Redesigning a minibinder against an archaeal four-helix bundle protein

The surface this minibinder covers is mostly helical, with a loop and the edge of a strand at its margins. Tyrosines and a phenylalanine form a greasy, aromatic center. Around it lies a strongly basic rim of arginines and lysines, broken by a few serines and acidic residues. The target is a four-helix bundle protein from Candidatus Bathyarchaeota archaeon, and the binder is a single chain of 81 residues.

Target sequence: MPRRPKTRKRKSGYMYFIADGISSRMNIEEIVKVVFSKGESYRRAAYIILEEVKRLAAMSGRTTPTYNITSDEMSEFIKRKFGRRRRSLAYKVLFEFLIPLGMMKYSPDEKRYFLSREFALALKRIGDSYLRWLETA
Starting binder sequence: SAIAELRRLLEEKANPETADLYGILKDAVPGFGDEEIENLSEDQREALEEILAILRQYAKIKPDVQAVKDMADVLEEVLEQ

Every structure and every binding outcome here is computed from models, not measured, so each effect is a prediction.

In the starting design, helix 2 of the binder lies over the aromatic center: T18, A19 and Y22 touch the target's F95, and T18 and Y22 also reach its Y91. From helix 4, M71 and V74 meet Y91 from another side. The binder's acidic residues serve the rim, with E17 pairing with the target's K111, D34 with K92 and E77 with R87. Each mutant below is compared with the incumbent, the best design so far.

The first mutant carries T18H. In the starting design, T18 sits on helix 2 against the target's Y91 and F95. Predicted binding is stronger, and H18 becomes part of the incumbent. It touches the same two residues, so the gain probably comes from the larger, aromatic side chain facing an aromatic patch.

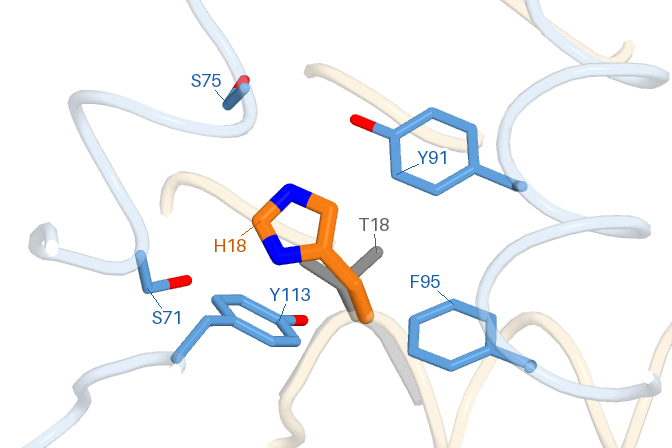
T18H in close-up, with the old side chain in gray, the new one in orange and target residues, including Y91 and F95, in blue. In every panel, a dashed line is a polar contact in that particular model; the description keeps to bonds found in a majority of the models.

The next mutant combines E17P, V74A, E80D and Q81R. E17 contacts the target's Y106, V74 packs against R87, S88 and Y91, E80 pairs with R84, and Q81 only grazes R85. Predicted binding is weaker, so the incumbent stands. P17 and A74 keep only traces of their contacts and D80 loses R84, while R81 gains a hydrogen bond to the backbone of R85. Lost side-chain reach is a likely cause, though the four mutations cannot be separated.

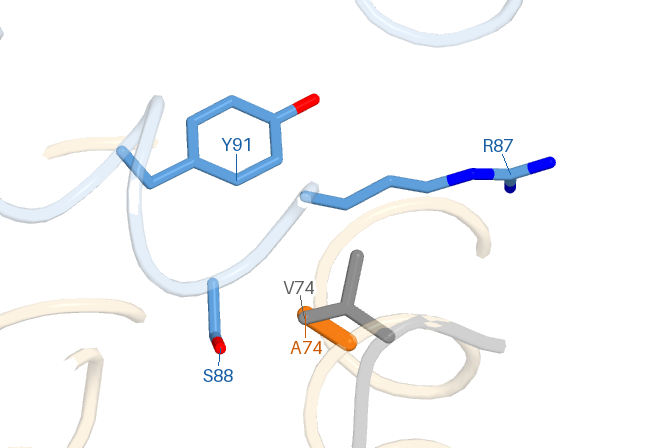
V74A in close-up, with the target's R87, S88 and Y91.

D73E is tried alone. D73, on helix 4, comes near the target's R87 without a firm contact. Predicted binding is essentially unchanged, and the mutation is not kept. The longer E73 does form salt bridges with the target's K79 and R87, but the extra pairing brings no net benefit, and the contacts do not say why.

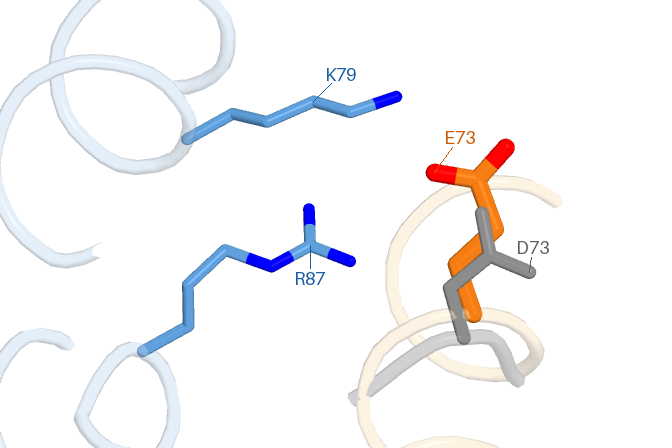
D73E in close-up, with the target's K79 and R87.

Another mutant brings together Y22L, F32E, G33L and E77Y. Y22 is the busiest residue on helix 2, packing on the target's Y91, K92, F95 and E96 and hydrogen bonding to E96. F32 packs on S88, G33 lies close to the same helix, and E77 touches R84 and pairs with R87. Predicted binding is much weaker, and the incumbent remains. The model settles on no reliable arrangement, so there are no new contacts to interpret. Leucine cannot replace tyrosine's hydrogen bond, but any of the four mutations could be to blame.

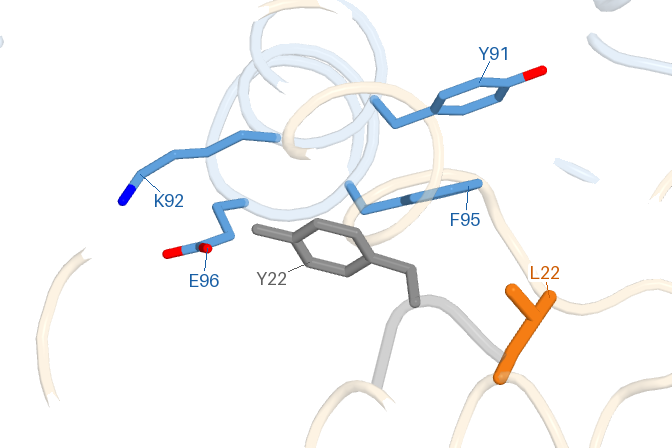
Y22L laid onto the earlier design's pose, near the target's Y91, K92, F95 and E96.

E80Q and Q81N change the end of the binder. E80 forms a salt bridge with the target's R84, and Q81 brushes R85. Predicted binding stays about level, and neither mutation is carried forward. Q80 loses its partner while N81 gains a hydrogen bond to R85, so one contact may offset the other.

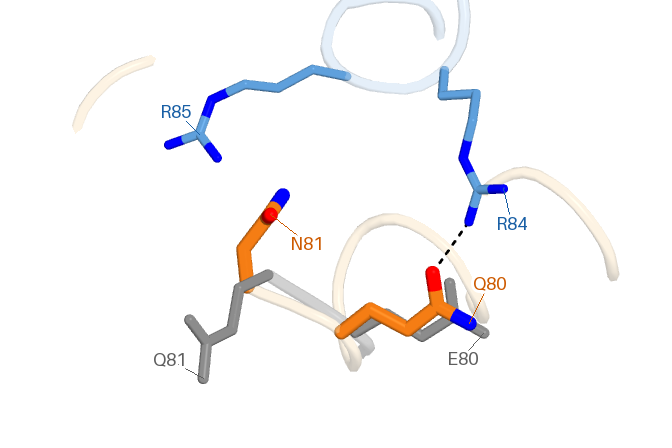
E80Q and Q81N in close-up, with the target's R84 and R85.

A19E and D20E are neighbors on helix 2. A19 packs on the target's F95, whereas D20 has no steady contact. Predicted binding is stronger, and both glutamates join the incumbent. E19 still packs on F95 and E20 still touches nothing, so the listed contacts do not explain the improvement, nor do they show which mutation matters.

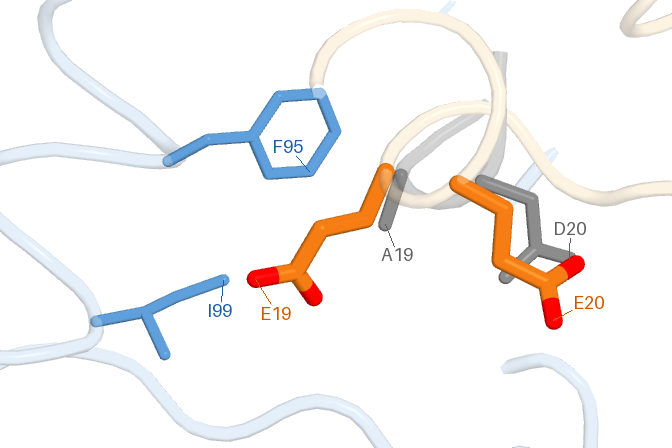
A19E and D20E in close-up, with the target's F95 and I99.

R8K and H18R come next. R8 is on helix 1, away from any steady contact, while H18 packs on the target's Y91 and F95. Predicted binding is weaker, and H18 stays in the incumbent. R18 turns to polar partners, with a salt bridge to the target's D72 and a hydrogen bond to S75, and gives up both aromatic neighbors. Since K8 touches nothing, that exchange is the likelier cause, although the pair was not split.

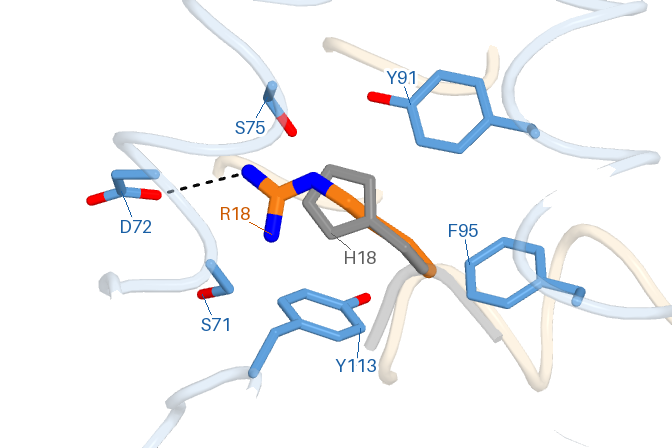
H18R in close-up, with target residues including D72, S75, Y91 and F95.

H18L and Y22W alter two residues over the aromatic center together. H18 packs on the target's Y91 and F95; Y22 covers Y91, K92, F95 and E96 and hydrogen bonds to E96. Predicted binding is much weaker, and the incumbent is unchanged. L18 keeps both of its contacts, and W22 keeps most of its own and adds S88. Elsewhere, however, the binder's K26 loses its salt bridge with E96 and M71 loses Y91. The bulkier tryptophan may be disturbing its neighbors.

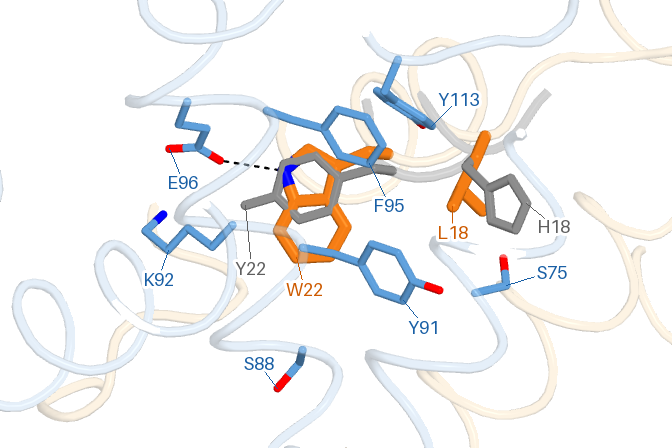
H18L and Y22W in close-up, with target residues including S88, Y91, F95 and E96.

F32W and E36Q fall in the loop after helix 2. F32 packs on the target's S88, and its backbone hydrogen bonds to K92; E36 has no steady contact. Predicted binding is much weaker, and neither mutation is adopted. With no dependable pose, the new contacts are unknown. Tryptophan may simply be too large for the space phenylalanine fills, but E36Q came along and cannot be cleared.

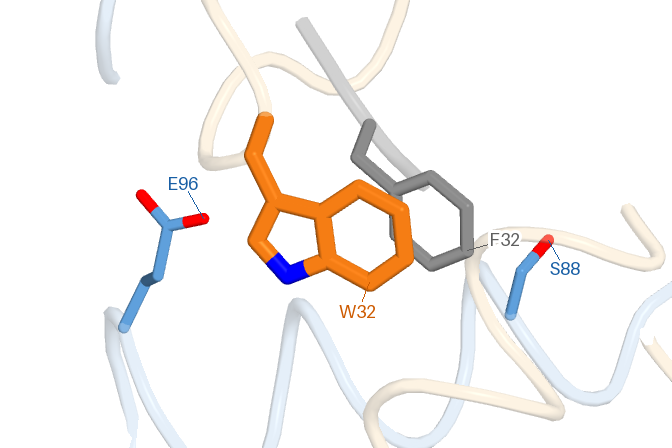
F32W laid onto the earlier design's pose, near the target's S88 and E96.

G33Y and E77D form the following mutant. G33 lies lightly against the target's S88, L89 and K92, while E77 packs on R84 and pairs with R87. Predicted binding is much weaker, so the incumbent holds. D77 keeps its arginine contacts and adds a salt bridge with R84. Y33 packs on S88 and K92, but the binder's F32 loses S88 and V74 loses R87. A large side chain in place of glycine probably crowds them out.

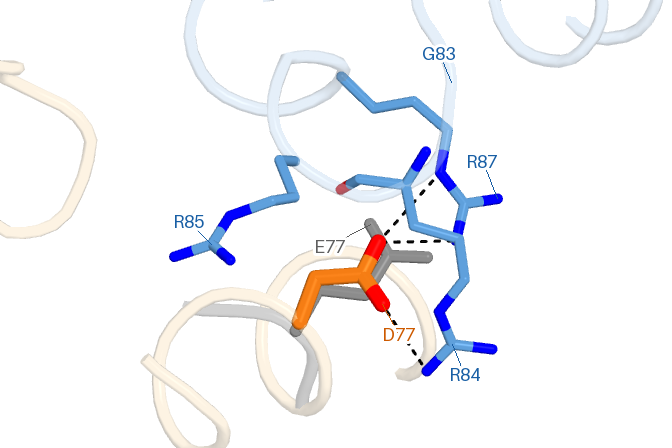
E77D in close-up, with the target's G83, R84, R85 and R87.

E19W, D34Y, E36R and D70L are introduced together. E19 packs on the target's F95, D34 hydrogen bonds to Y42 and pairs with K92, E36 is free of steady contacts, and D70 hydrogen bonds to S75. Predicted binding is much weaker, and the incumbent survives. The pose shifts: W19 barely meets F95, Y34 touches nothing steadily, R36 sits near the like-charged R85, and L70 packs on Y91. The binder's E17 also loses Y106 and K111. Removing acids from a surface facing a basic rim is a plausible cause, shared among the mutations.

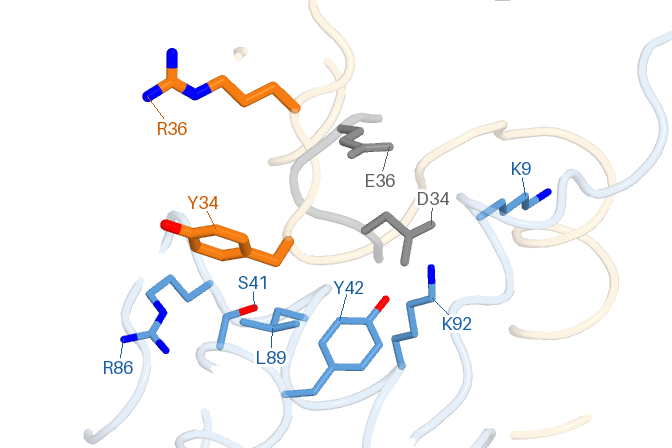
D34Y and E36R in close-up, with target residues including S41, Y42 and K92.

N15D, G23F, L25I and E77W make up another mutant. N15, G23 and L25 have no steady contact with the target, while E77 packs on R84 and pairs with R87. Predicted binding is stronger, and all four mutations enter the incumbent. The pose shifts somewhat. D15 takes over the salt bridge with K111 that E17 gives up, F23 packs on F95 and E96, W77 lies against R84 and R85, and D70 gains salt bridges with K79 and R87. The added aromatic surface may help, but no single mutation can claim the gain.

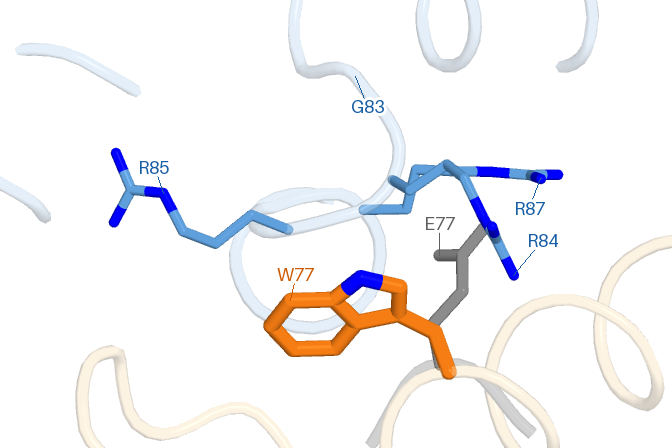
E77W in close-up, with the target's G83, R84, R85 and R87.

Q66K is a lone mutation on helix 4. Q66 lightly touches the target's D72, S75 and K79. Predicted binding is weaker, and Q66 is retained. K66 does pack on D72, but it also brings a positive charge close to K79, and that repulsion may outweigh the contact.

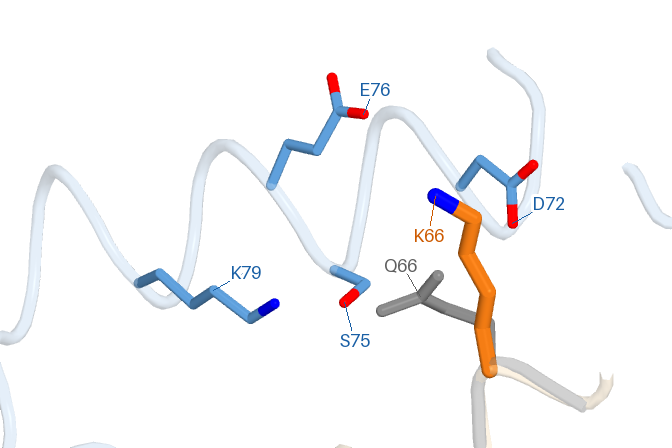
Q66K in close-up, with the target's D72, S75, E76 and K79.

Y22D, G31W, D70E and V74S are then combined. Y22 has its full set of contacts around the target's Y91 and E96, G31 has none, D70 hydrogen bonds to S75 and pairs with K79 and R87, and V74 packs on R87, S88 and Y91. Predicted binding is much weaker, and nothing is carried over. No trustworthy pose emerges. Putting a small, charged aspartate where an aromatic ring sat is a likely contributor, but not a proven one.

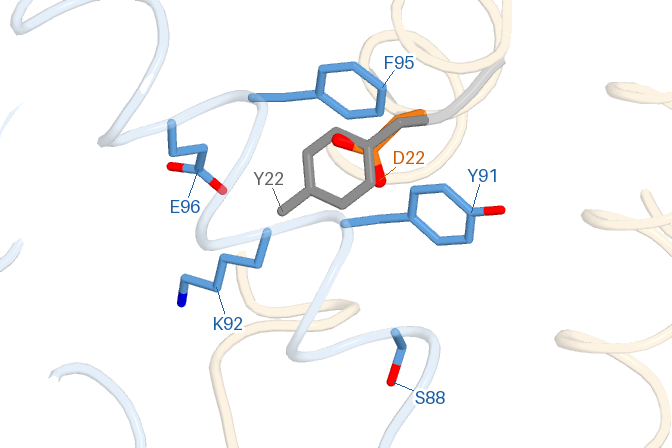
Y22D laid onto the earlier design's pose, near the target's S88, Y91, K92, F95 and E96.

D73E returns, this time with W77E. D73 passes close to the target's R87, and W77 packs on R84 and R85. Predicted binding is much weaker, and the incumbent keeps W77. The binder is placed differently, and neither E73 nor E77 has a steady contact. Losing the broad aromatic side chain may be what unsettles the pose, since D73E made little difference in an earlier incumbent.

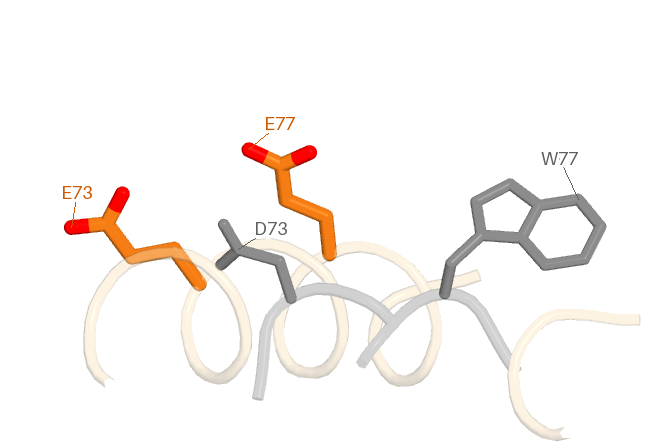
D73E and W77E, with the old binder laid onto the new pose and no target residue close enough to be drawn.

D73E is now tested alone in the incumbent with W77, where D73 again only skims the target's R87. Predicted binding is about the same, and D73 stays. E73 forms salt bridges with K79 and R87, but the binder's D70 loses its own with K79, so the charges may merely be trading partners. This result strengthens the suspicion that W77E, or its pairing with D73E, caused the preceding collapse.

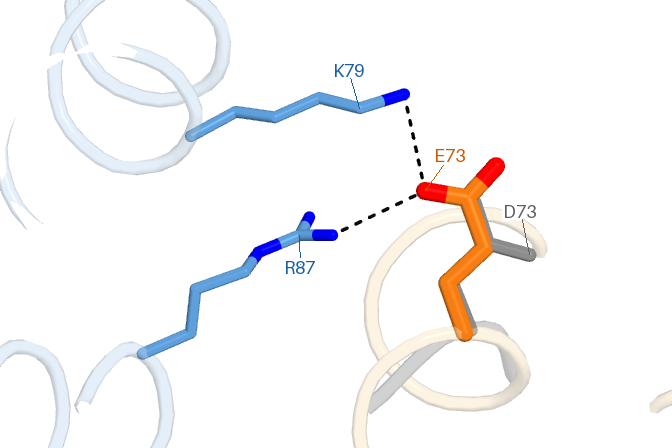
D73E in close-up in the later design, with the target's K79 and R87.

Y22I, Q66E, D73E and E80Q are made together. Y22 packs on the target's Y91, K92, F95 and E96 with its hydrogen bond to E96, Q66 and D73 make light contacts, and E80 pairs with R84. Predicted binding is much weaker, and the incumbent is kept. Again no reliable pose forms. Isoleucine lacks both the ring and the hydroxyl of tyrosine, which makes Y22I a reasonable suspect, but Q66E is also untested alone.

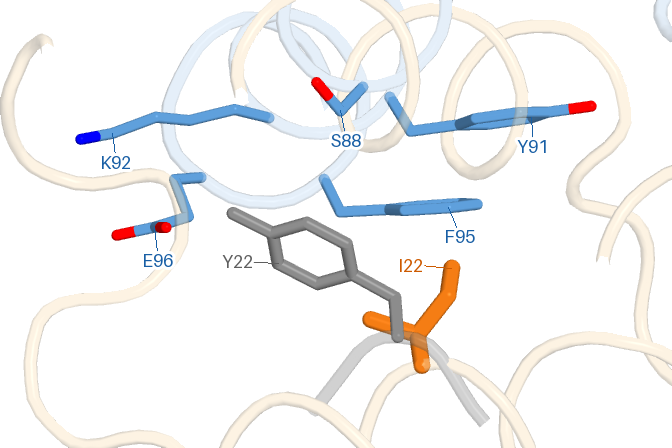
Y22I laid onto the earlier design's pose, near the target's S88, Y91, K92, F95 and E96.

That closes the series. The overall best is the incumbent carrying T18H, A19E, D20E, N15D, G23F, L25I and E77W, and its predicted binding is much stronger than that of the starting design.

Final binder sequence: SAIAELRRLLEEKADPEHEELYFIIKDAVPGFGDEEIENLSEDQREALEEILAILRQYAKIKPDVQAVKDMADVLEWVLEQ

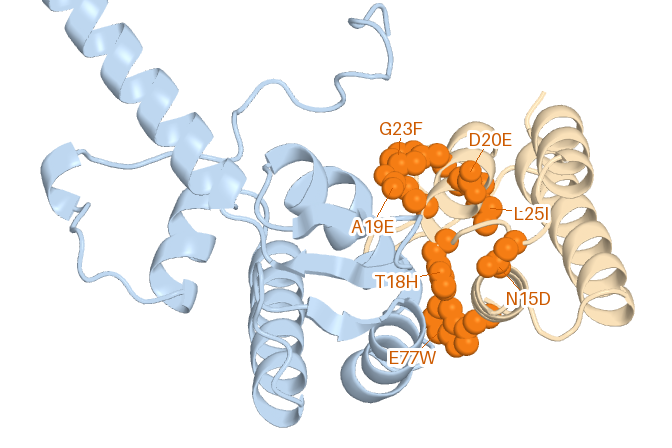
The whole final complex, with the target in pale blue, the binder in pale orange and the side chains that differ from the start as orange spheres.

What the predictions favor is an aromatic center ringed by acids. Over the target's Y91 and F95, position 18 does best with histidine: threonine is weaker, and arginine and leucine appear only in weaker mutants. Position 22 should stay tyrosine, which offers both a ring and a hydrogen bond to E96; leucine, tryptophan, aspartate and isoleucine all sit in much weaker mutants, though never alone. F23 adds contact with F95, but its own share of the gain is unknown.

Toward the basic rim, acids at 15, 34, 70 and 80 pair with K111, K92, K79 and R87, and R84. Keeping D34 and D70 looks prudent, whereas E80 seems less critical, since E80Q with Q81N changes little. Tryptophan at 77 suits the arginines at R84 and R85 in the final design, but its value may depend on the mutations that arrived with it. V74 is worth keeping, as its smaller replacements appear only in weaker mutants.

The clearest things to avoid are a lysine at 66, which is weaker on its own, and added bulk around F32 and G33, which accompanies large losses. A new salt bridge is no guarantee either: D73E gains two and leaves predicted binding where it was.